Interface changes in a minibinder against a DsrE family protein

The target is a DsrE family protein from Pasteurellaceae.

Target sequence: MQKILFILNDSPYGGEKTFNGLRFAINLQEDHGKEVDIKLFCFSDSILSGLAGQNPNEGSNVQQLMDILIAQGAEVKLCTSCVKARGLLDAKLIDGVTLGTLDDVSDWTLWADKVISF

Starting binder sequence: DEEELKEKLKRRAKKLLAALHKNASEYASSPEEFDESFEFYKDYFLRWARSQDVSPESIEEIEEYMEELREEYLELFEEEQQ

This is the structural model for those sequences.
Amino acid sequence: MQKILFILNDSPYGGEKTFNGLRFAINLQEDHGKEVDIKLFCFSDSILSGLAGQNPNEGSNVQQLMDILIAQGAEVKLCTSCVKARGLLDAKLIDGVTLGTLDDVSDWTLWADKVISF
Amino acid sequence: DEEELKEKLKRRAKKLLAALHKNASEYASSPEEFDESFEFYKDYFLRWARSQDVSPESIEEIEEYMEELREEYLELFEEEQQ
């Protein structure tokens, strides 16, 4: 069992980093699902990936990728202070997404065999 | 055992489709967008499910279950639009 922490930093839209991070995590679960245990932590603007109600006019819907990843068994946390700084404490989150702290990401970093940042 | 894993996968599939329905009904959209998204969610879920220790027969049962849930959710859209 490989324990892998994904850290996202960039906005879910307007660039490809979050998209690539999410689809790589999904592909690991798809091809190696018995061999990987994935946790995802979102910092900065990447916390927008965890909001409910995403419906872009064009391009990939990041909420759909998040839904899939969670259904595959990944645990997802959004940086609480990042959410707070953006005035989003009252925003609805995707089902299965929770708020987390630096203590959580520290614990997850020590838990992980690999840490991959996008 | 395989039967227990199959039931776990069915529960995860139901949870996934409930999330799709909730997003479609609360924030989007239309039965058409739900239906397009359903195929995307089903394809990715089944690809992952095939990586688990379940038989091809169990995969077929899970897919049938997801199609049943699809029909149930489409009926809910019709009720919500009345």

All structures and binding effects described here are computational predictions, not experimental measurements.

Mutant 1. Phe40Tyr + Arg47Tyr alters the binder's second helix, where Phe40 rests against target Gln64, Leu65 and Ile68, and Arg47 forms a salt bridge with target Glu30. The mutant's predicted affinity decreases, and the starting sequence remains the working design. No reliable bound structure emerges. Burying a hydroxyl in a largely nonpolar patch and removing a charge pair are both plausible costs.

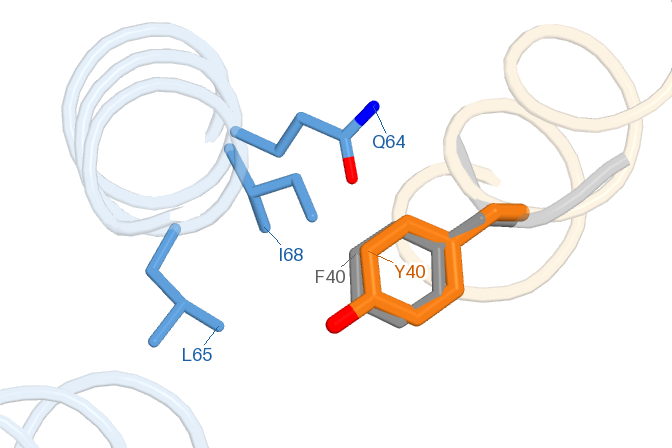
Phe40Tyr beside target Gln64, Leu65 and Ile68, with the old side chain gray, the new one orange and target residues blue. Each close-up shows one of several predicted models, with close polar atoms joined by dashes; the text counts only contacts that most of the models share.

Mutant 2. Asn23His + Tyr44Met + Phe45Met + Ser51Gln spans the first two helices. Binder Asn23 hydrogen-bonds to target Gln63 and the Gly53 backbone, Tyr44 contacts target Ile26 and Ile68, Phe45 covers target Ala71, and Ser51 is peripheral. The changes lower predicted affinity sharply. The binder's placement is uncertain, and lost aromatic packing is only one possible cause.

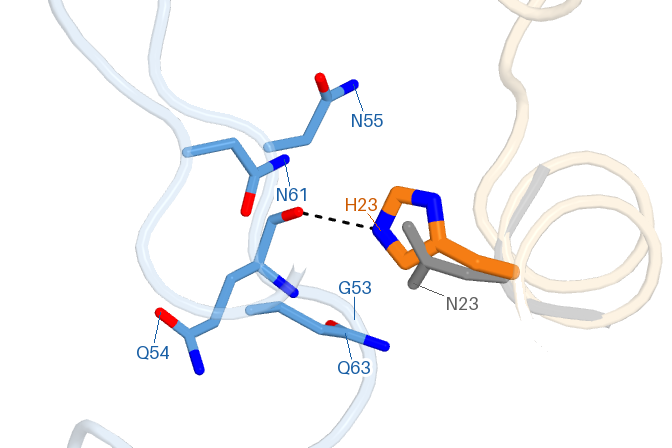
Asn23His near target Gly53, Gln54, Asn55 and Gln63.

Mutant 3. Leu16Ile + Phe40Pro + Tyr44Phe + Phe45Met replaces first-helix Leu16, which lies against target Asp67 and Ala71, and the second-helix rings around target Ile68 and Ala71. If these changes are applied, binding is expected to fall steeply. The complex cannot be modelled with confidence. Proline is a likely contributor, since it removes a ring and disrupts helical hydrogen bonding.

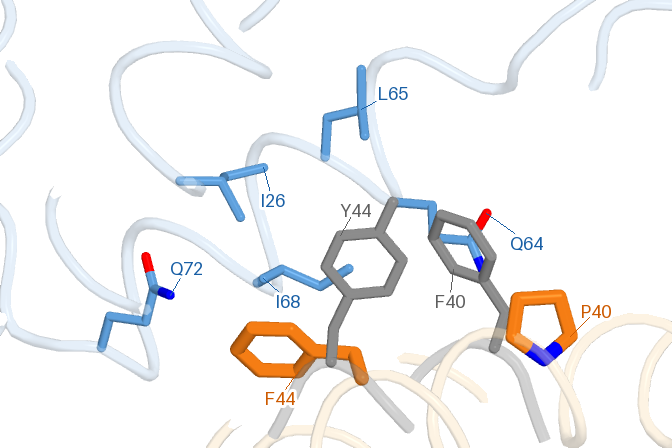
Tyr44Phe and Phe40Pro with target Ile26, Gln64, Leu65 and Ile68.

Mutant 4. Glu26Val + Tyr27His lies in the first helix, where Glu26 grazes target Lys92 and Tyr27 leans on target Ala52 and Gly53. This binder is predicted to be stronger and becomes the working design. His27 hydrogen-bonds to the target's Gly53 backbone and contacts its Asn55, while Val26 has no steady partner. Binder Asn23 shifts its backbone partner from target Gly53 to Gln54. A compact polar ring may suit this loop's exposed backbone, although neither change is tested alone.

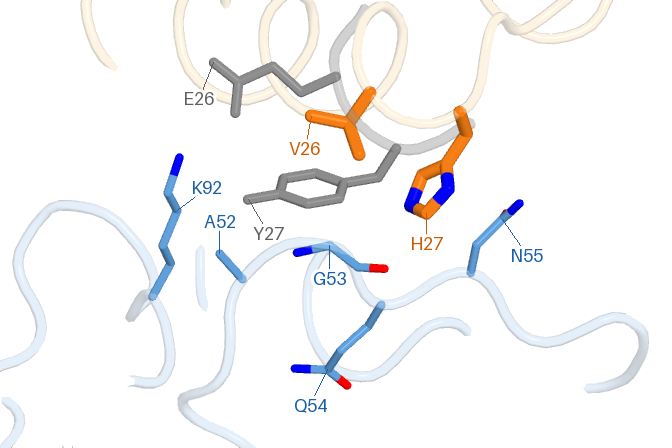
Tyr27His and Glu26Val with target Ala52, Gly53, Asn55 and Lys92.

Mutant 5. Phe40Thr + Asp53Gln replaces the ring lying on target Gln64 and Ile68 and the binder loop aspartate paired with target Lys34. The mutant's computed affinity decreases greatly, with no dependable binding mode. Threonine is probably too small to fill the ring's space, and neutral glutamine cannot form a salt bridge.

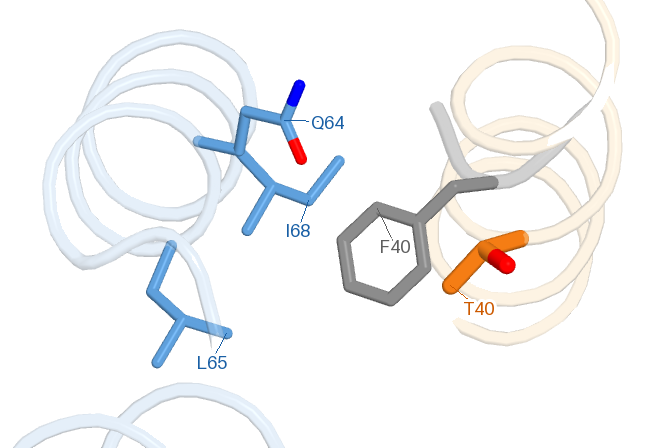
Phe40Thr with target Gln64, Leu65 and Ile68.

Mutant 6. In Arg12Gln + Leu16Ile + Ala19Leu + Gln52Tyr, the original Arg12 hydrogen-bonds to the target backbone at Ala71 and Gln72, and Leu16 contacts target Asp67 and Ala71. Binder Ala19 and Gln52 only skim the surface. The set lowers predicted affinity substantially and leaves the bound arrangement unresolved. Shorter reach at position 12 or crowding near target Asp67 could contribute.

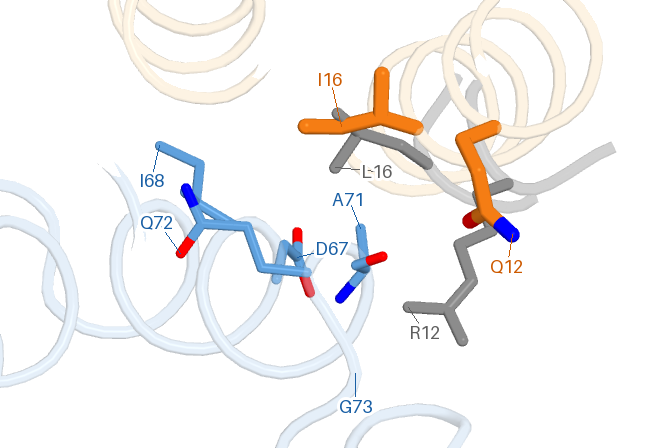
Leu16Ile and Arg12Gln near target Asp67, Ala71 and Gln72.

Mutant 7. Tyr41Glu + Asp53Ala removes a second-helix tyrosine that contacts target Gln64 and hydrogen-bonds to target Asp67, along with the binder's charge partner for target Lys34. With both applied, modelled binding goes far down. New contacts cannot be assigned, but glutamate would plausibly repel Asp67, and alanine offers Lys34 no charge.

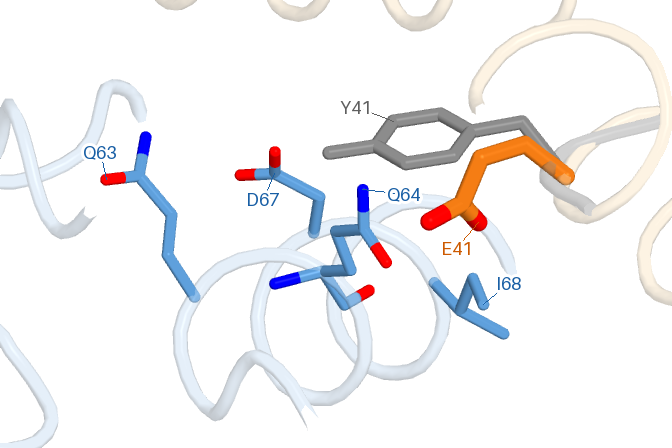
Tyr41Glu, laid onto the earlier design's pose, with target Gln64, Asp67 and Ile68.

Mutant 8. Lys22Arg + His27Leu + Tyr41Phe + Asp53Thr alters polar contacts. Binder Lys22 and Asp53 pair with target Asp95 and Lys34, while binder His27 and Tyr41 hydrogen-bond to target Gly53 and Asp67. This binder is predicted to be much weaker than the working design and has no well-defined position on the target. Leucine, phenylalanine and threonine each lack the group that made the earlier bond, which may explain the loss.

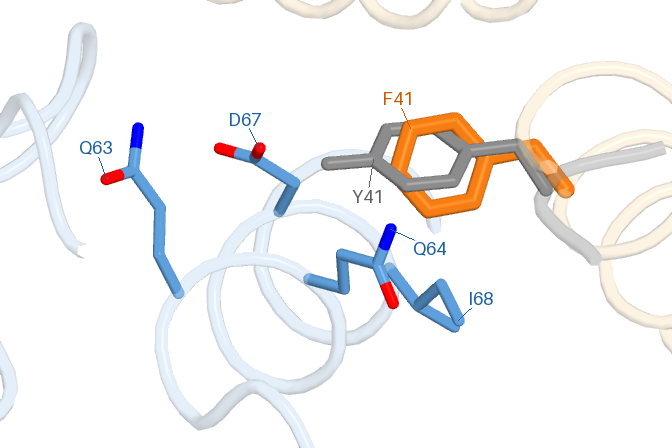
Tyr41Phe with target Gln63, Gln64, Asp67 and Ile68.

Mutant 9. Tyr44Phe + Phe45Leu changes adjacent binder rings, the first touching target Ile26 and Ile68, the second target Ala71. The mutant's predicted affinity decreases markedly. Without a trustworthy complex the cause is open: position 44 may need a polar group, position 45 may need its ring, or both.

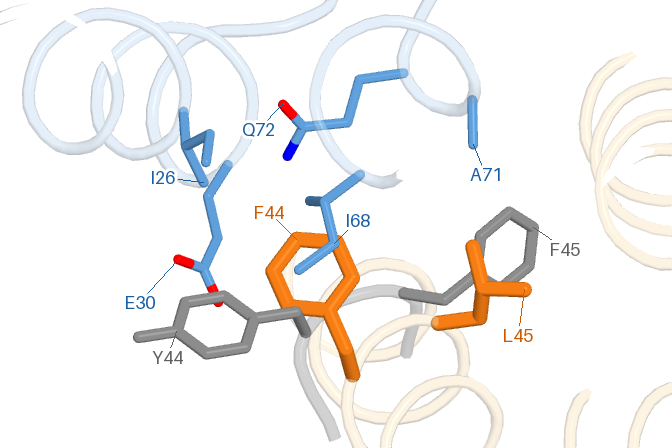
Tyr44Phe and Phe45Leu with target Ile26, Glu30, Ile68 and Ala71.

Mutant 10. Ala19Pro changes a first-helix residue that lightly touches target Asp67. It leaves predicted affinity about unchanged and is not retained. Proline brushes target Gln63 and Asp67. Binder Leu16 gains contact with target Ile68, and Val26 with target Gly53 and Asn55, but the binder loses its Lys22 salt bridge and hydrogen bonds from Arg12 and Asn23. These shifts may cancel.

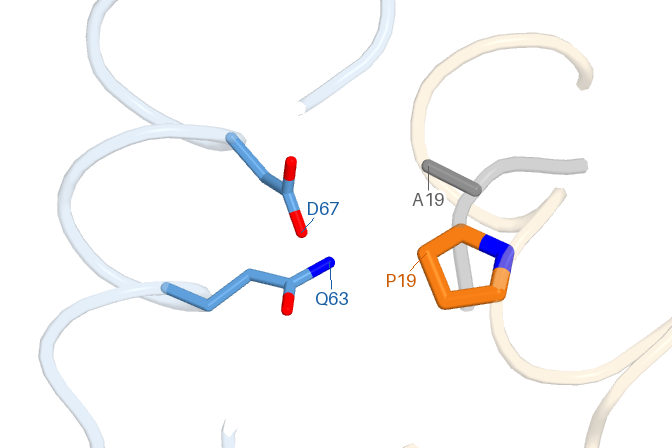
Ala19Pro beside target Gln63 and Asp67.

Mutant 11. His27Asn + Trp48Phe replaces the histidine on target Gly53 and Asn55 and a second-helix tryptophan lying across target Gln29, Glu30 and Gln72. If the pair is applied, computed binding stays roughly flat, so the working design stands. Asn27 still meets target Asn55, and Phe48 target Gln29 and Gln72. That packing may suffice, despite lost hydrogen bonds to the target backbone.

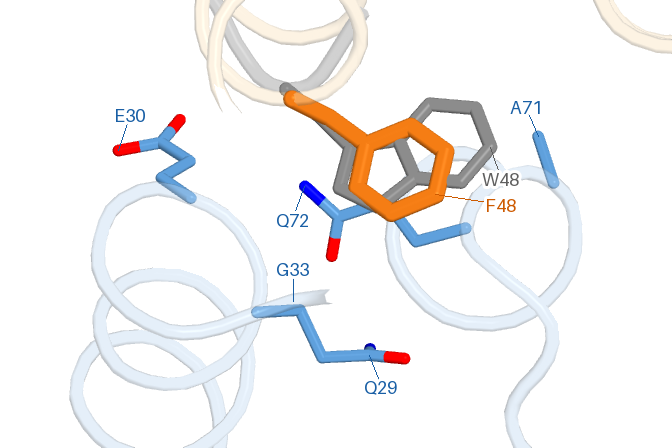
Trp48Phe with target Gln29, Glu30 and Gln72.

Mutant 12. Arg12Asn + Leu16Phe + Lys22Leu + Tyr44His alters first-helix contacts with target Asp67, Ala71, Gln72 and Asp95, plus the ring on target Ile26 and Ile68. This binder is predicted to be far weaker than the working design. His44 hydrogen-bonds to target Glu30, but Asn12 loses target Gln72, Phe16 leaves target Ala71, and Leu22 cannot pair with target Asp95. The first-helix losses may dominate, though the changes are not separated here.

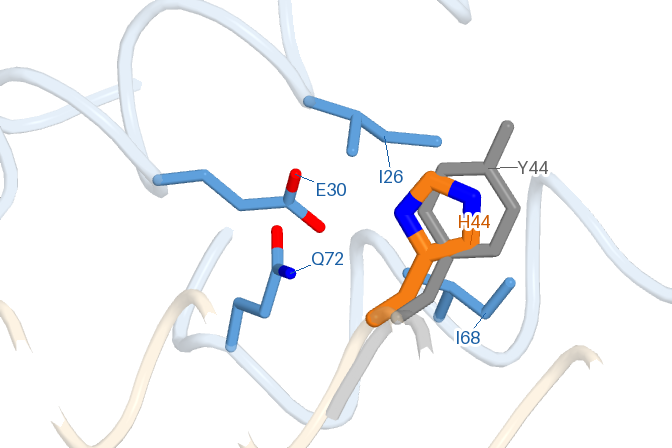
Tyr44His with target Ile26, Glu30, Ile68 and Gln72.

Mutant 13. Gln52Arg changes a binder loop residue in marginal contact with target Gly33 and Lys34. The mutant's modelled affinity decreases. Arg52 gains a hydrogen bond to the target's Gly33 backbone, so the contacts do not explain the decline.

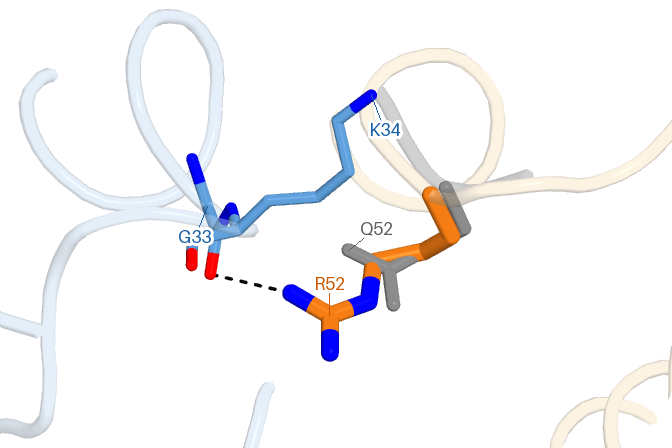
Gln52Arg beside target Gly33 and Lys34.

Mutant 14. Ser37Ile replaces a second-helix serine that hydrogen-bonds to target Gln64. The change lowers predicted affinity steeply. Ile37 scarcely reaches Gln64, and binder Arg12 and Asn23 lose bonds to the target backbone, while His27 switches from target Gly53 to Gln54. Depriving Gln64 of a polar partner, with no replacement, may be the cost.

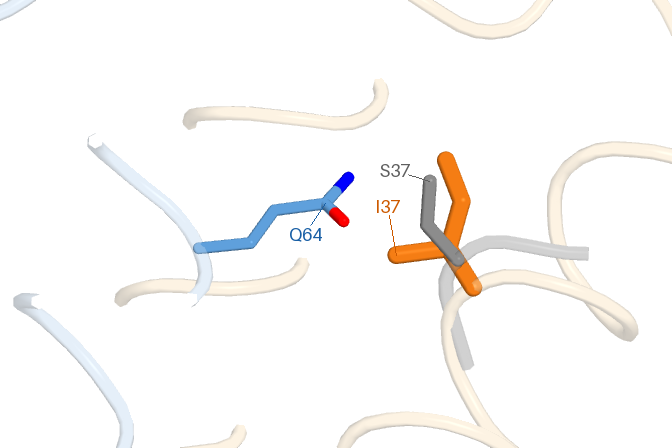
Ser37Ile beside target Gln64.

Mutant 15. Tyr44His alone replaces the ring that contacts target Ile26 and Ile68. When it is applied, predicted binding goes up greatly, and the mutant becomes the working design. His44 stays against target Ile68, hydrogen-bonds to target Glu30 and bonds through its backbone to target Gln72. Binder Trp48 takes over from Arg12 in bonding to the Gln72 backbone. Histidine probably suits this border between nonpolar and acidic surface, which suggests that mutant 12 suffers from its other changes.

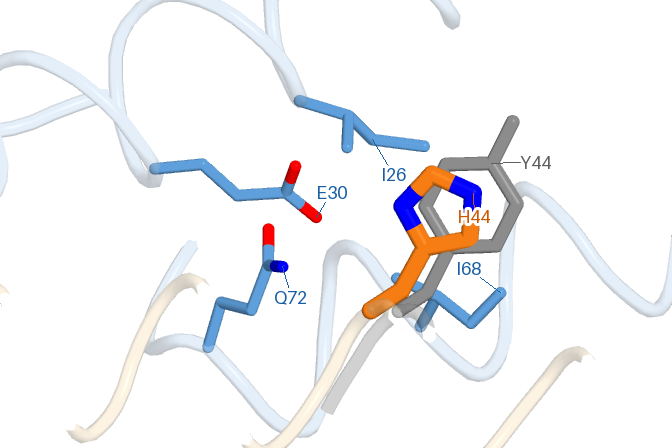
Tyr44His among target Ile26, Glu30, Ile68 and Gln72.

Mutant 16. Leu16Ile + Arg47Thr + Gln52His + Asp53Arg affects the leucine on target Asp67 and Ala71, the arginine on target Glu30, and the binder loop facing target Gly33 and Lys34. This binder is expected to be much weaker than the working design, and no convincing complex is obtained. Arg53 would turn the salt bridge with Lys34 into a repulsion, one of several possible causes.

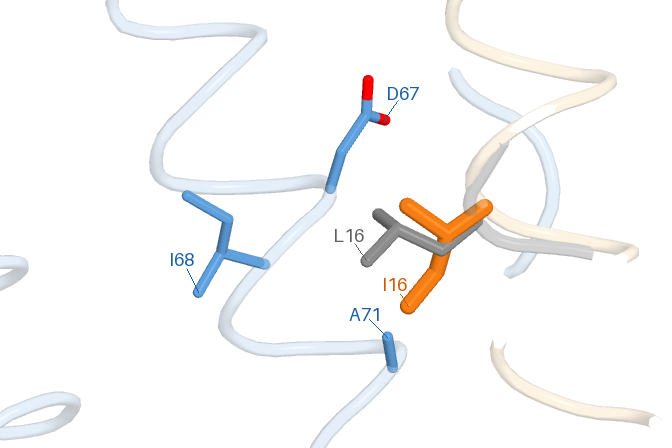
Leu16Ile, laid onto the earlier design's pose, with target Asp67, Ile68 and Ala71.

Mutant 17. Trp48Tyr exchanges a ring that contacts target Gln29 and Gln72 and hydrogen-bonds to the latter's backbone. The mutant's predicted affinity is roughly maintained, and the working design is unchanged. Tyr48 reproduces these contacts, presumably because it also combines an aromatic face with a hydrogen-bond donor.

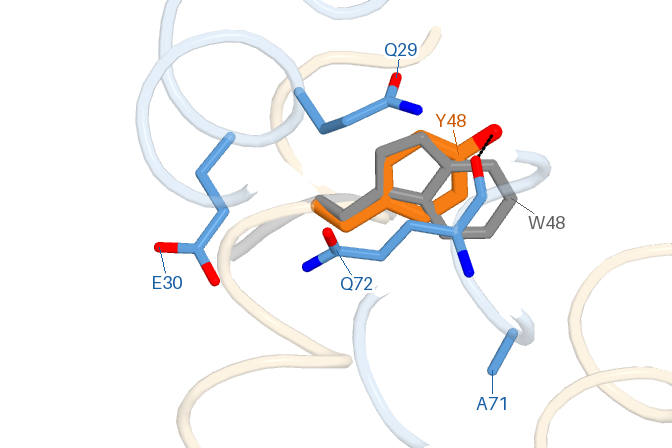
Trp48Tyr with target Gln29, Glu30, Ala71 and Gln72.

Mutant 18. In Asn23Ser + Ser37Ile + Trp48Tyr + Gln52Arg, the original Asn23 bonds to the target's Gln54 backbone and Ser37 to target Gln64. Trp48 lies on target Gln29 and Gln72, and Gln52 grazes target Gly33 and Lys34. Together the changes raise predicted affinity, and all are kept. Ser23 now hydrogen-bonds to target Gln64, Tyr48 preserves the tryptophan's contacts, and Arg52 rests on target Gly33. Binder Ala19 and Val26 settle against target Asp67 and Gly53, respectively, as His27 leaves the latter. Since Ser37Ile and Gln52Arg are each unfavorable alone in an earlier background, context evidently matters. Ser23 may take over the role of Ser37, but no mutant isolates it.

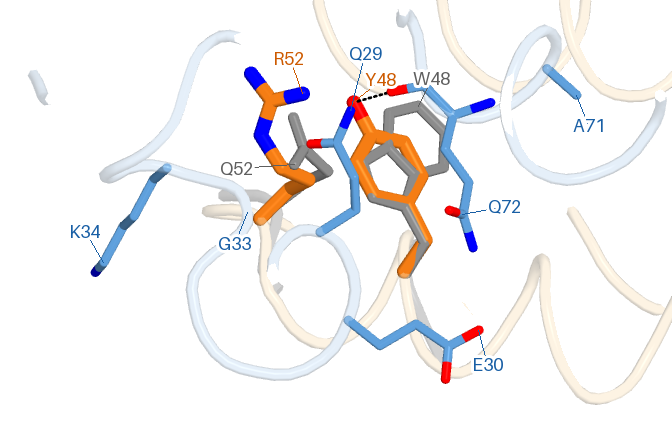
Trp48Tyr and Gln52Arg with target Gln29, Gly33, Lys34 and Gln72.

Mutant 18 is the best design overall, with a confidently modelled interface and far stronger predicted binding than the start. It carries Asn23Ser + Glu26Val + Tyr27His + Ser37Ile + Tyr44His + Trp48Tyr + Gln52Arg.

Final binder sequence: DEEELKEKLKRRAKKLLAALHKSASVHASSPEEFDEIFEFYKDHFLRYARSRDVSPESIEEIEEYMEELREEYLELFEEEQQ

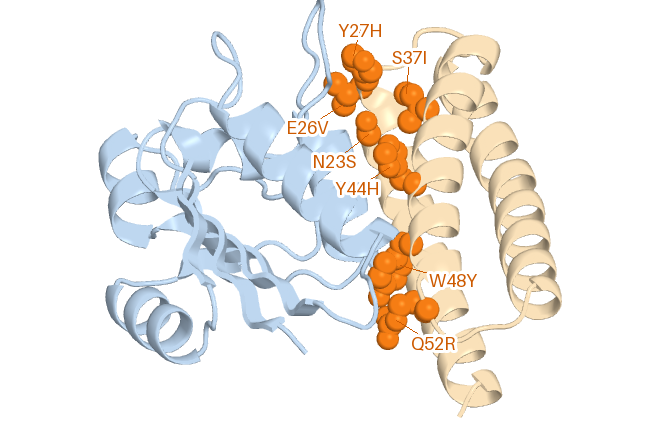
The final complex, with the target pale blue, the binder pale orange and side chains that differ from the start as orange spheres.

The predictions favor a core of binder Leu16, Phe40, Tyr41 and Phe45 over the target helix from Gln64 to Ala71, with Tyr41 hydrogen-bonding to target Asp67. Every mutant altering this core fares worse, although each carries several changes. The clearest single gain is histidine at binder position 44, which reaches both target Ile68 and Glu30. Binder position 48 accepts tryptophan or tyrosine against target Gln29 and Gln72.

Around the core, the predictions favor a compact polar residue at binder position 27 near target Asn55, and a hydrogen-bond partner for target Gln64, supplied by serine at binder position 37 or 23. The best design also keeps Arg12 on the target backbone, Lys22 opposite target Asp95, and Asp53 opposite target Lys34. Changes to avoid, judged mostly from combinations, include proline or a small side chain at binder position 40, like charges facing target Asp67 or Lys34, and removing the partner of target Gln64 without supplying another.